Designing a minibinder against Csm2

The surface in question was a stretch of helices on Csm2, a CRISPR system Cms protein from Rhodospirillales. It mixed leucine, isoleucine, alanine and tyrosine with charged side chains, many of them arginines and lysines. The binder, an acidic protein of 92 residues, lay across it with its first and third helices.

Target sequence: MTKTHGYGGPRGNGPPAQRHGGGGPGAGAGQGAQSDRKREIEQALRPPQQPPAYFAPNSRAVRPELLDAEAEKTARDLAQIPANQLRRFYAEAMALKRRIDLAPDTISDDDVRAQMALLKAKAAYTCRRQEKYPIELVRFFARHAAAVRGKDDFRRGFQPHFEAVMAYHRVYEVEKGGGEG

Starting binder: DDDDIDDLIDELFELMDELQERVDKKLEDDDDDDEIDEIFDIADRMISYLLRLRNFIENNDDDDNDLGRILYNALAPSLQFQLNFALDDDDR

Here is the predicted structure of the unmutated complex.
């Protein structure tokens, strides 16, 4: 049975894929740098021995430094990443939060951990494609993928922390206006 | 070679983004079979791309083996999560 008929859906083929085959500086350049970057990414993907804790010991209270000093430090570490690129990661985290809020009984803790692993994988891929981005993007998601055990950690710890990181990032982001041709 | 795998990975991420959006829409409106059909169509395309990614990883020794494997291991369960979520919402 083929699923190729029935093109009338809202999917539409849309505008043709815009492929710019402009003979940009392609492969070849930076082979040694490519190897170094790959190793850097692989090392950054390793989970830390001590993942961050979201709550005070024996408490359900979120650690205040998570929302302040630690978020600010993280934002400084990520300052070279344009805000619009970092927002793509944040939007994905917000989508997961929305699902947890709307249908908590349908989402397991393992589901949350899988989505954290996806954010980590996207960060690694982004840094592979954009060698100028700080490796701290991968480290950020690697440590939080290791720390988030489920819905409570994500909703009450990681998501508010990431929101604070986004707020501080607006202060520290390096302006990358277009000018690069 | 590396450009081919990058295109494959770009497509997988775009499909995952669209899948997540469609599943979210189904949860909010629970409208109908059209959303389910589109979800399955996207999933079928993602499965095809995931199989190609796995084959690329297995056929290329050392270039992007670890990163490709990490991406595959993250994307495949996330696809399953989206499908399970969409199907569970159907039967309450």
């Amino acid at each position: 049975m083929t699923k190729t008929h029935g093109y009338g859906g809202p999917r539409g083929n849309g505008p043709p894929a815009q492929r710019h085959g402009g003979g940009g500086p392609g492969a070849g350049a930076g082979q040694g740098a490519q190897s170094d970057r790959k190793r850097e990414i692989e090392q950054a993907l390793r989970p830390p021995q001590q993942p961050p804790a979201y709550f005070a010991p024996n408490s359900r209270a979120v650690r205040p430094e998570l929302l302040d000093a630690e978020a600010e430090k993280t934002a400084r570490d990520l300052a070279q990443i344009p805000a619009n690129q970092l927002r793509r990661f944040y939007a994905e985290a917000m989508a997961l939060k929305r699902r947890i809020d709307l249908a908590p009984d349908t989402i397991s803790d393992d589901d949350v951990r899988a989505q954290m692993a996806l954010l980590k994988a996207k960060a690694a891929y982004t840094c592979r494609r954009q060698e100028k981005y700080p490796i701290e993007l991968v480290r950020f998601f690697a440590r939080h993928a290791a720390a988030v055990r489920g819905k409570d950690d994500f909703r009450r710890g990681f998501q508010p922390h990431f929101e604070a990181v986004m707020a501080y990032h607006r202060v520290y982001e390096v302006e990358k206006g277009g000018g690069e041709g | 070679d590396d450009d081919d795998i990058d295109d494959l990975i770009d497509e997988l991420f775009e499909l995952m983004d669209e899948l997540q959006e469609r599943v979210d829409k189904k949860l909010e409106d629970d409208d109908d079979d059209d959303e389910i059909d589109e979800i399955f169509d996207i999933a079928d395309r993602m499965i095809s791309y995931l199989l190609r990614l796995r084959n690329f990883i297995e056929n290329n020794d050392d270039d992007d083996n670890d990163l490709g494997r990490i991406l595959y291991n993250a994307l495949a369960p996330s696809l399953q999560f989206q499908l399970n979520f969409a199907l569970d919402d159907d039967d309450r």

Every structure and binding effect described here, however believable, was computed and not measured. Each round made a few substitutions in the reference, meaning the best design so far, and compared the variant with it.

Round 1 introduced Q to M at position 20, L to F at position 27 and F to S at position 81, and predicted affinity improved greatly. In a shifted pose, M20 gave up the glutamine's backbone hydrogen bond to target R99 and lay against target E92 and L118. F27 reached target R99 and A103 as well as L102, which the leucine had already touched. S81 replaced a ring resting on target I107, D111 and Q115 with a hydrogen bond to D111. Better nonpolar coverage and a polar partner for the aspartate may both have helped. This variant became the reference.

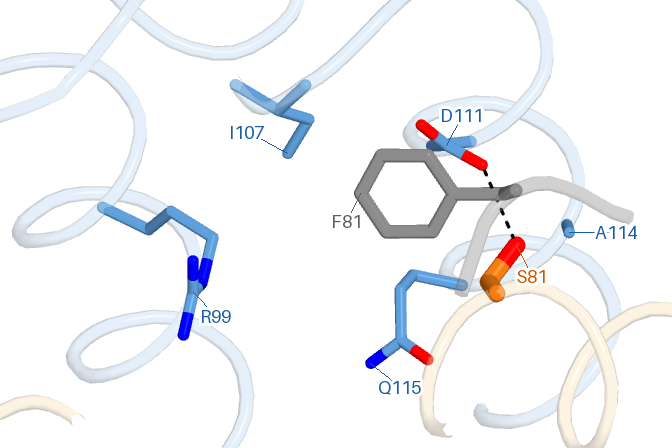
F to S at binder position 81 near target R99, I107, D111 and Q115, with the old side chain gray, the new one orange and target residues blue. The close-ups each come from a single predicted structure, whose polar contacts are dashed; the text counts only contacts that most of the models share.

In round 2, with D to H at position 17, S to F at position 78 and F to Y at position 85, the complex was predicted to form far less readily. H17 lost the salt bridge to target K122. F78 traded a hydrogen bond to the backbone of target A114 for contact with Q115. Y85 kept target R99 and picked up A103 but left I107 and D111. The pose moved, perhaps to make room for the added bulk, and the reference stayed.

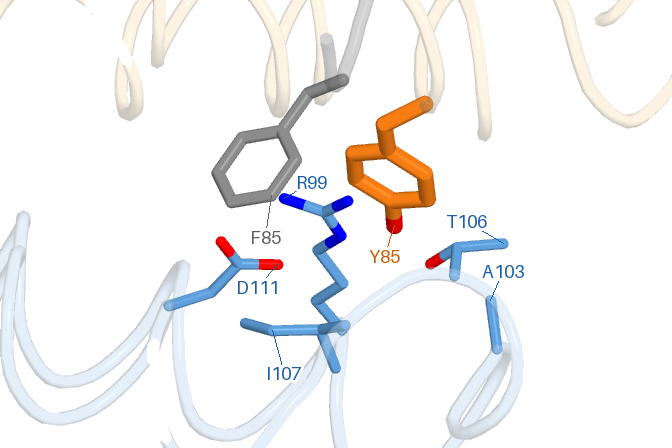
F to Y at binder position 85, with target R99, A103, I107 and D111.

According to the prediction for round 3, D to T at position 3, F to K at position 27 and F to E at position 85 made the binder much worse at holding the target. No reliable pose emerged. Position 3 had made no lasting contact, whereas the two rings had covered the target's patch of R99, L102, A103 and I107. Putting charges on that largely nonpolar surface was the likelier cause.

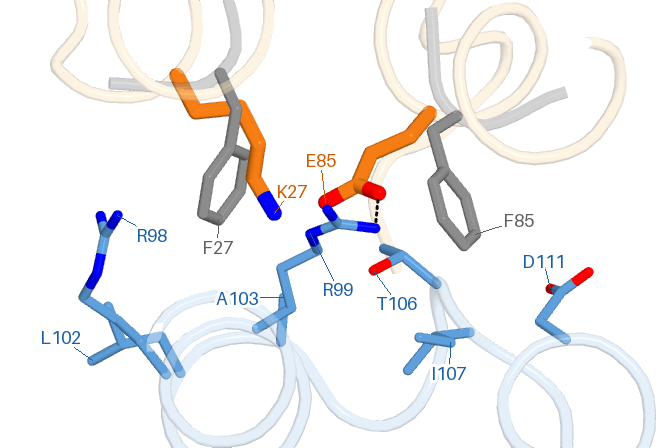
F to E at binder position 85 and F to K at position 27, with target R99, L102, A103 and I107.

Round 4 set a variant with N to Y at position 59 and F to N at position 85 against the reference, and its modelled binding was far inferior. Again the binder could not be placed with confidence. N59, in the second helix, had no regular partner on the target, so suspicion fell on position 85, where a small amide would poorly replace a ring lying on target R99, I107 and D111.

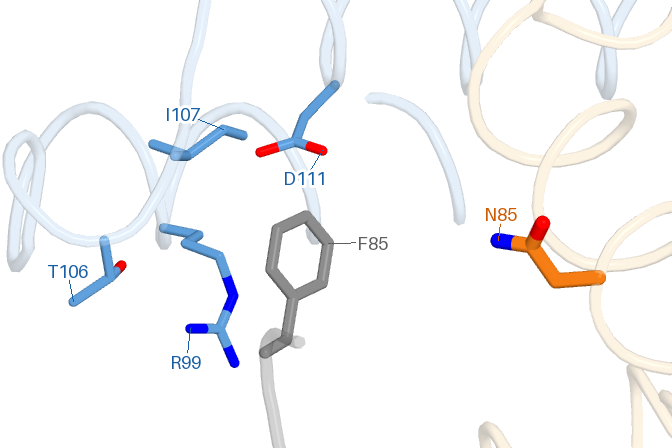
F to N at binder position 85, overlaid on the earlier pose, with target R99, I107 and D111.

Round 5 brought F to I at position 13, I to W at position 70 and R to F at position 92, and predicted affinity was compromised. F13 had spread over target A121, K122 and Y125, but isoleucine reached only K122. W70 kept target L45 and added K120, while F92 lost the arginine's faint contact with target A103 and T106. The shrunken footprint at position 13 was a plausible cause, and the variant was dropped.

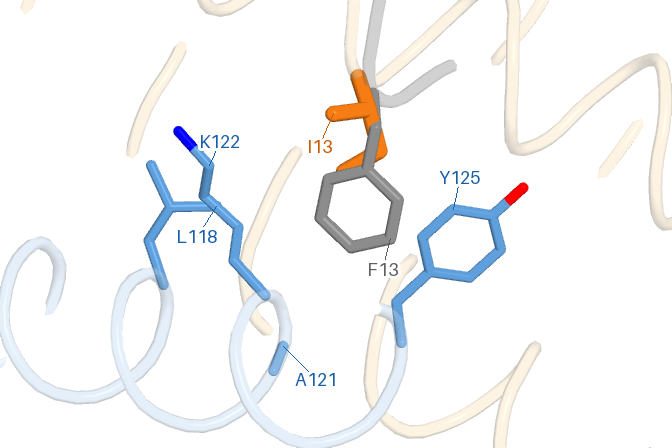
F to I at binder position 13, with target A121, K122 and Y125.

With D to S at position 10, F to E at position 27 and Q to M at position 82, the round 6 complex was expected to form much less readily. S10 still hydrogen bonded to target Y125 but lost the salt bridge to R129. E27 only grazed target R98 and L102, and M82, like the glutamine, hardly met the target. The pose shifted, probably because both a charge pair and a nonpolar anchor were gone.

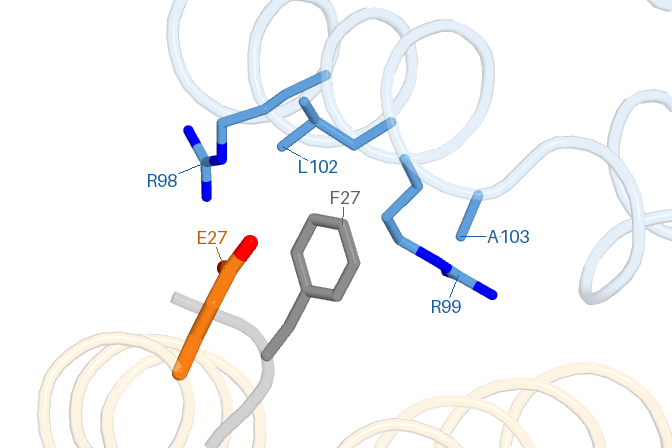
F to E at binder position 27, with target R98, R99, L102 and A103.

The prediction for round 7 was that F to N at position 13 and D to R at position 61 left the binder far worse at holding the target. There was no dependable pose to inspect. D61 had been a loop residue without a steady contact, so the loss more likely came from removing the ring that covered target A121, K122 and Y125.

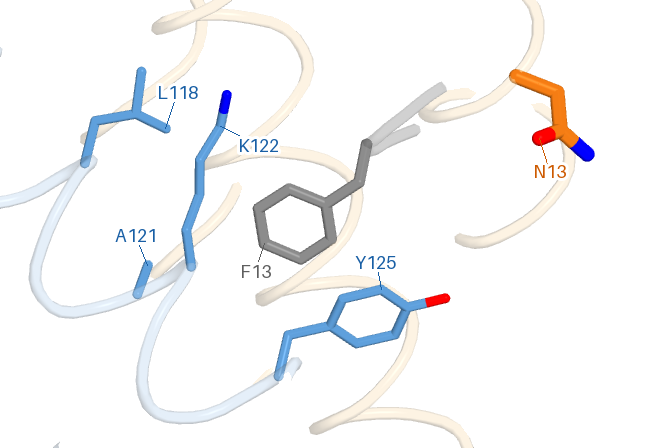
F to N at binder position 13, overlaid on the earlier pose, with target A121, K122 and Y125.

Round 8 compared D to N at position 64 and S to A at position 78 with the reference, and predicted binding was superior. N64, in a loop, now brushed target K38. A78 stayed on target L118 while giving up the serine's hydrogen bond to the A114 backbone. A methyl group may suit that leucine better than a hydroxyl, and alanine favors helices, though neither substitution was tested alone. Both were carried forward.

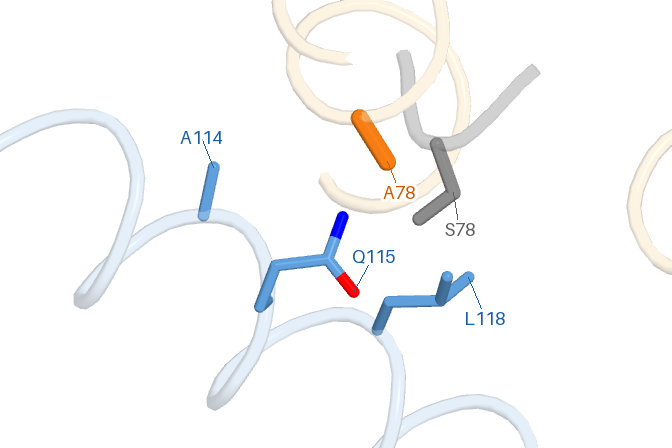
S to A at binder position 78, with target A114, Q115 and L118.

Introduced in round 9, P to G at position 77, L to V at position 83 and D to K at position 88 gave improved predicted affinity. K88 kept the aspartate's contact with target T106 and added a hydrogen bond to its backbone, which a long side chain ending in a donor is suited to reach. G77 skimmed target A114 as the proline had, and position 83 remained out of contact. The pose also shifted, so the new bond was only one possible explanation. This became the reference.

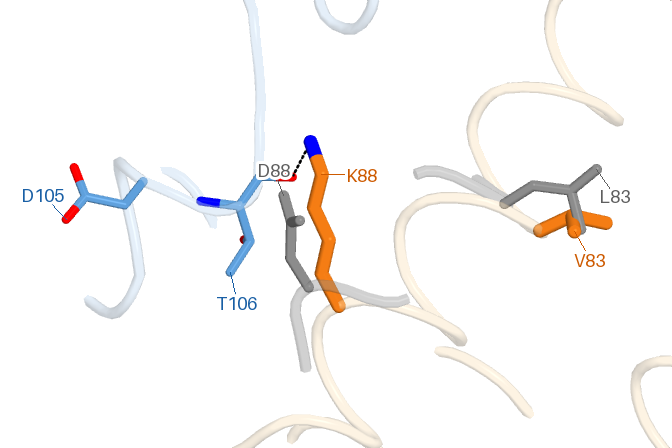
D to K at binder position 88 and L to V at position 83, with target D105 and T106.

After D to S at position 32 and D to F at position 66 in round 10, the complex was predicted to form about as readily. Position 32 had no steady target contact either way. F66 lay against target E42 as the aspartate had, without the clash of like charges, yet that relief brought no evident gain. The reference was kept.

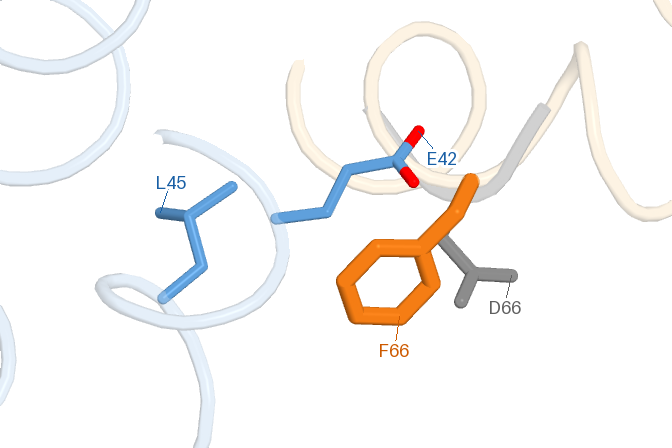
D to F at binder position 66, with target E42 and L45.

In round 11, I to V at position 9 and E to R at position 14 were computed to make the binder no better or worse at holding the target. Valine still rested on target Y125, suggesting that a smaller aliphatic group sufficed. Position 14 engaged nothing consistently with either charge. Neither substitution was retained.

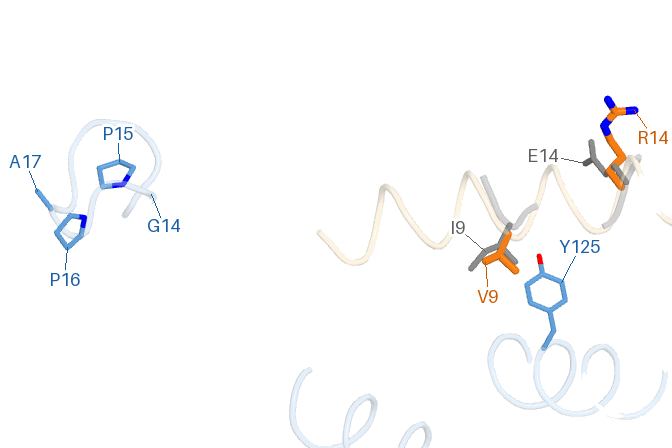
I to V at binder position 9 and E to R at position 14, with target P15, P16 and Y125.

The round 12 variant, with E to R at position 11 and N to H at position 65, was indistinguishable from the reference in predicted binding. Position 11 had no lasting contact before or after, and H65 lost only a light touch on target K38 and E42. Apparently little depended on either side chain, and the reference stood.

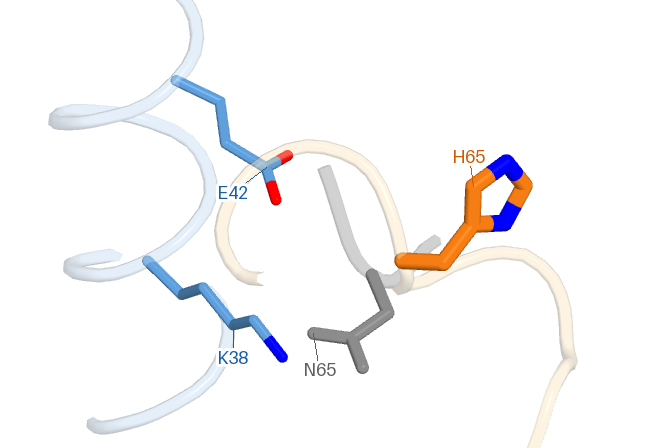
N to H at binder position 65, with target K38 and E42.

Round 13 combined D to S at position 24, D to F at position 66 and Q to H at position 82, and predicted affinity fell sharply. F66 touched target R46 as well as E42, and in the shifted pose binder L67 and I70 came away from target E42 and L45. Positions 24 and 82 made only glancing contacts before and after. Since F66 had been tolerated in round 10, the other substitutions or the combination may have been responsible, but the contacts did not show how.

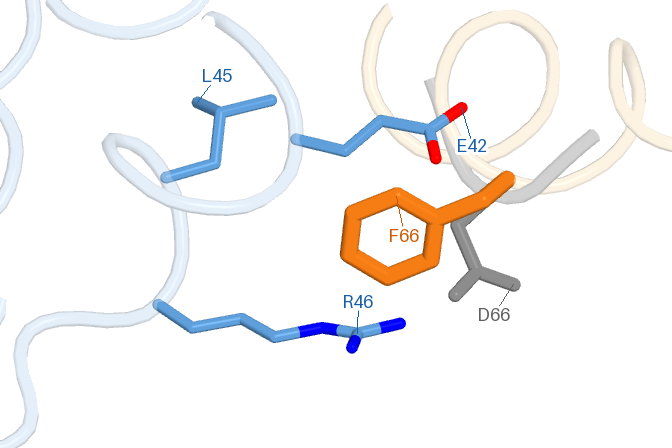
D to F at binder position 66, with the old binder overlaid on the new pose beside target E42, L45 and R46.

With I to L at position 9, E to M at position 28 and N to Y at position 65, the round 14 complex was expected to form as readily as before. L9 stayed on target Y125, and Y65 remained at the fringe of target K38 and E42. M28 lost the salt bridge to target R98, perhaps offset by new ones from binder D6 to target R129 and binder D17 to target R88. The reference was unchanged.

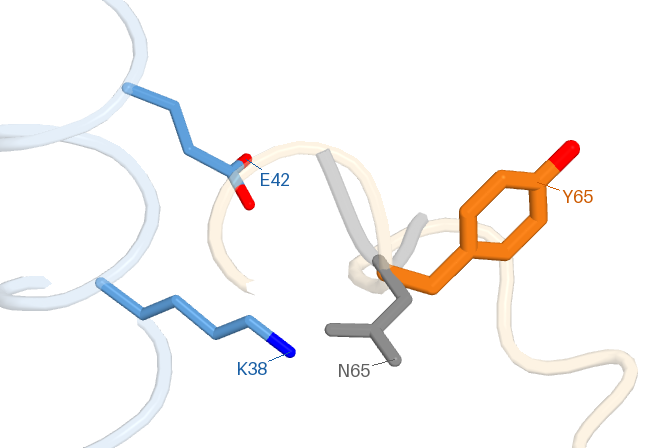
N to Y at binder position 65, with target K38 and E42.

According to the round 15 prediction, M to Q at position 20, N to H at position 65 and K to H at position 88 left the binder's hold about the same. The restored glutamine hydrogen bonded to target E92 and K122 in place of methionine's packing on E92 and L118, so this mixed site seemed to accept either chemistry. H65 had no steady contact. H88 stayed on target T106 without the backbone hydrogen bond, which argued against that bond being essential. The variant was not adopted.

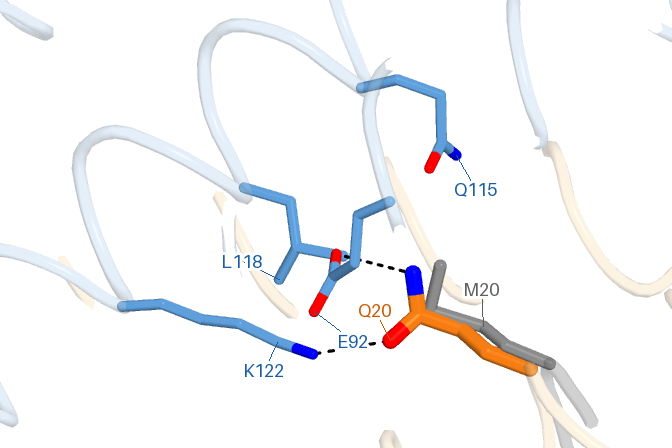
M to Q at binder position 20, with target E92, L118 and K122.

Round 16 tested F to Y at position 27, L to F at position 71 and F to D at position 85, and modelled binding was far inferior. In a shifted pose, Y27 kept target R99 but lost L102 and A103, while F71 spread from target A121 onto A124 and Y125. D85 formed a salt bridge with target R99, but left I107 and sat near the like charge of D111. The new charge pair apparently could not replace the lost nonpolar contacts.

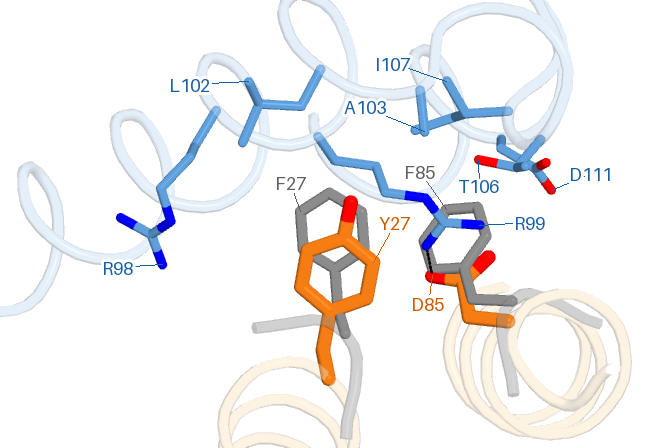
F to D at binder position 85 and F to Y at position 27, with target R99, L102, I107 and D111.

Round 17 introduced D to E at position 7, F to L at position 27 and F to M at position 85, and predicted affinity was conserved. Position 7 stayed out of contact. L27 lay on target R99 and T106, and M85 held on to target I107 and D111. Sizeable nonpolar side chains thus seemed enough at both positions, even without rings. The reference remained.

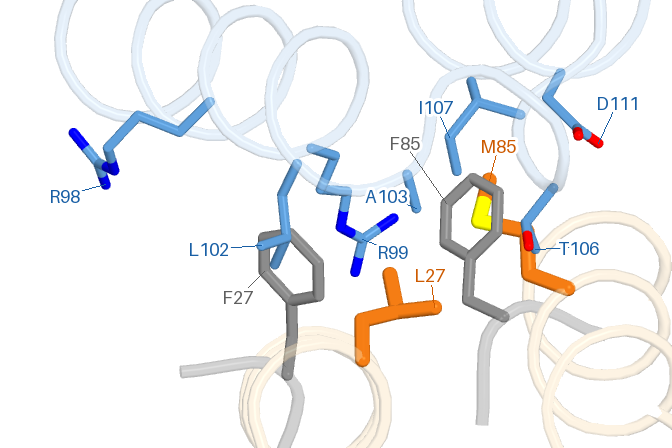
F to L at binder position 27 and F to M at position 85, with target R99, T106, I107 and D111.

In round 18, with F to R at position 13, E to A at position 21 and F to V at position 27, the complex was predicted to form far less readily. No trustworthy pose was found. An arginine at position 13 would face target K122, alanine would probably lose the glutamate's contact with target R11, and valine may be too short to span target R99, L102 and A103. Any of these could have contributed.

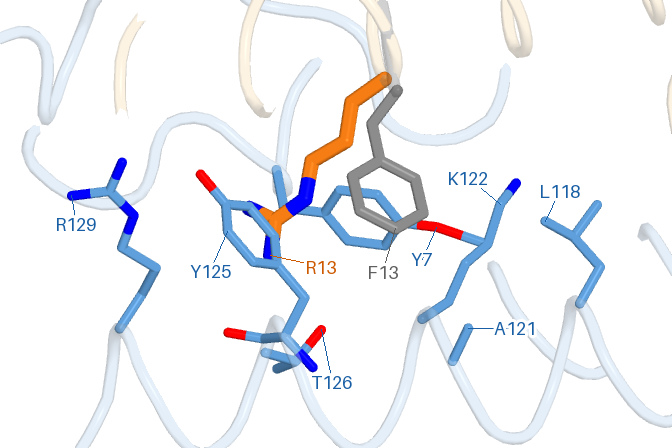
F to R at binder position 13, overlaid on the earlier pose, with target A121, K122, Y125 and R129.

The best design overall was the round 9 variant, which carried the substitutions of rounds 1, 8 and 9. It had a confidently modelled interface and was predicted to bind far better than the starting binder.

Final binder: DDDDIDDLIDELFELMDELMERVDKKFEDDDDDDEIDEIFDIADRMISYLLRLRNFIENNDDDNNDLGRILYNALAGALQSQVNFALKDDDR

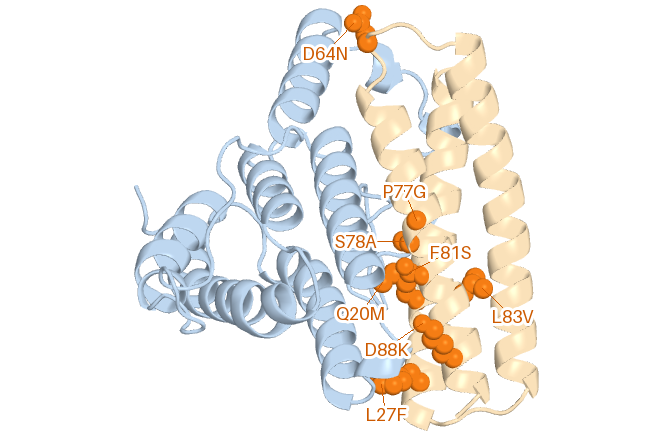
The final complex, with the target pale blue, the binder pale orange and the side chains that differ from the start as orange spheres.

The predictions favored a binder with substantial nonpolar side chains at positions 13, 27 and 85. F13 covered target A121, K122 and Y125, and every variant replacing it fared worse. Around target R99, L102 and I107, phenylalanine served at both 27 and 85, as did leucine at 27 paired with methionine at 85. Variants with charged or polar residues at these positions, tyrosine included, all did badly, although other substitutions always came with them.

Around those anchors, the favored design had a small residue at 78 against target L118, a serine at 81 facing target D111, and an aliphatic residue at 9 on target Y125. Its aspartates at 6, 10, 17 and 89 paired with target R128, R129, K122 and R99, respectively. Position 20 accepted methionine or glutamine, position 88 lysine or histidine, and loop position 65 several side chains. Above all, the predictions argued against giving up nonpolar coverage for charge, even on a surface so rich in arginine.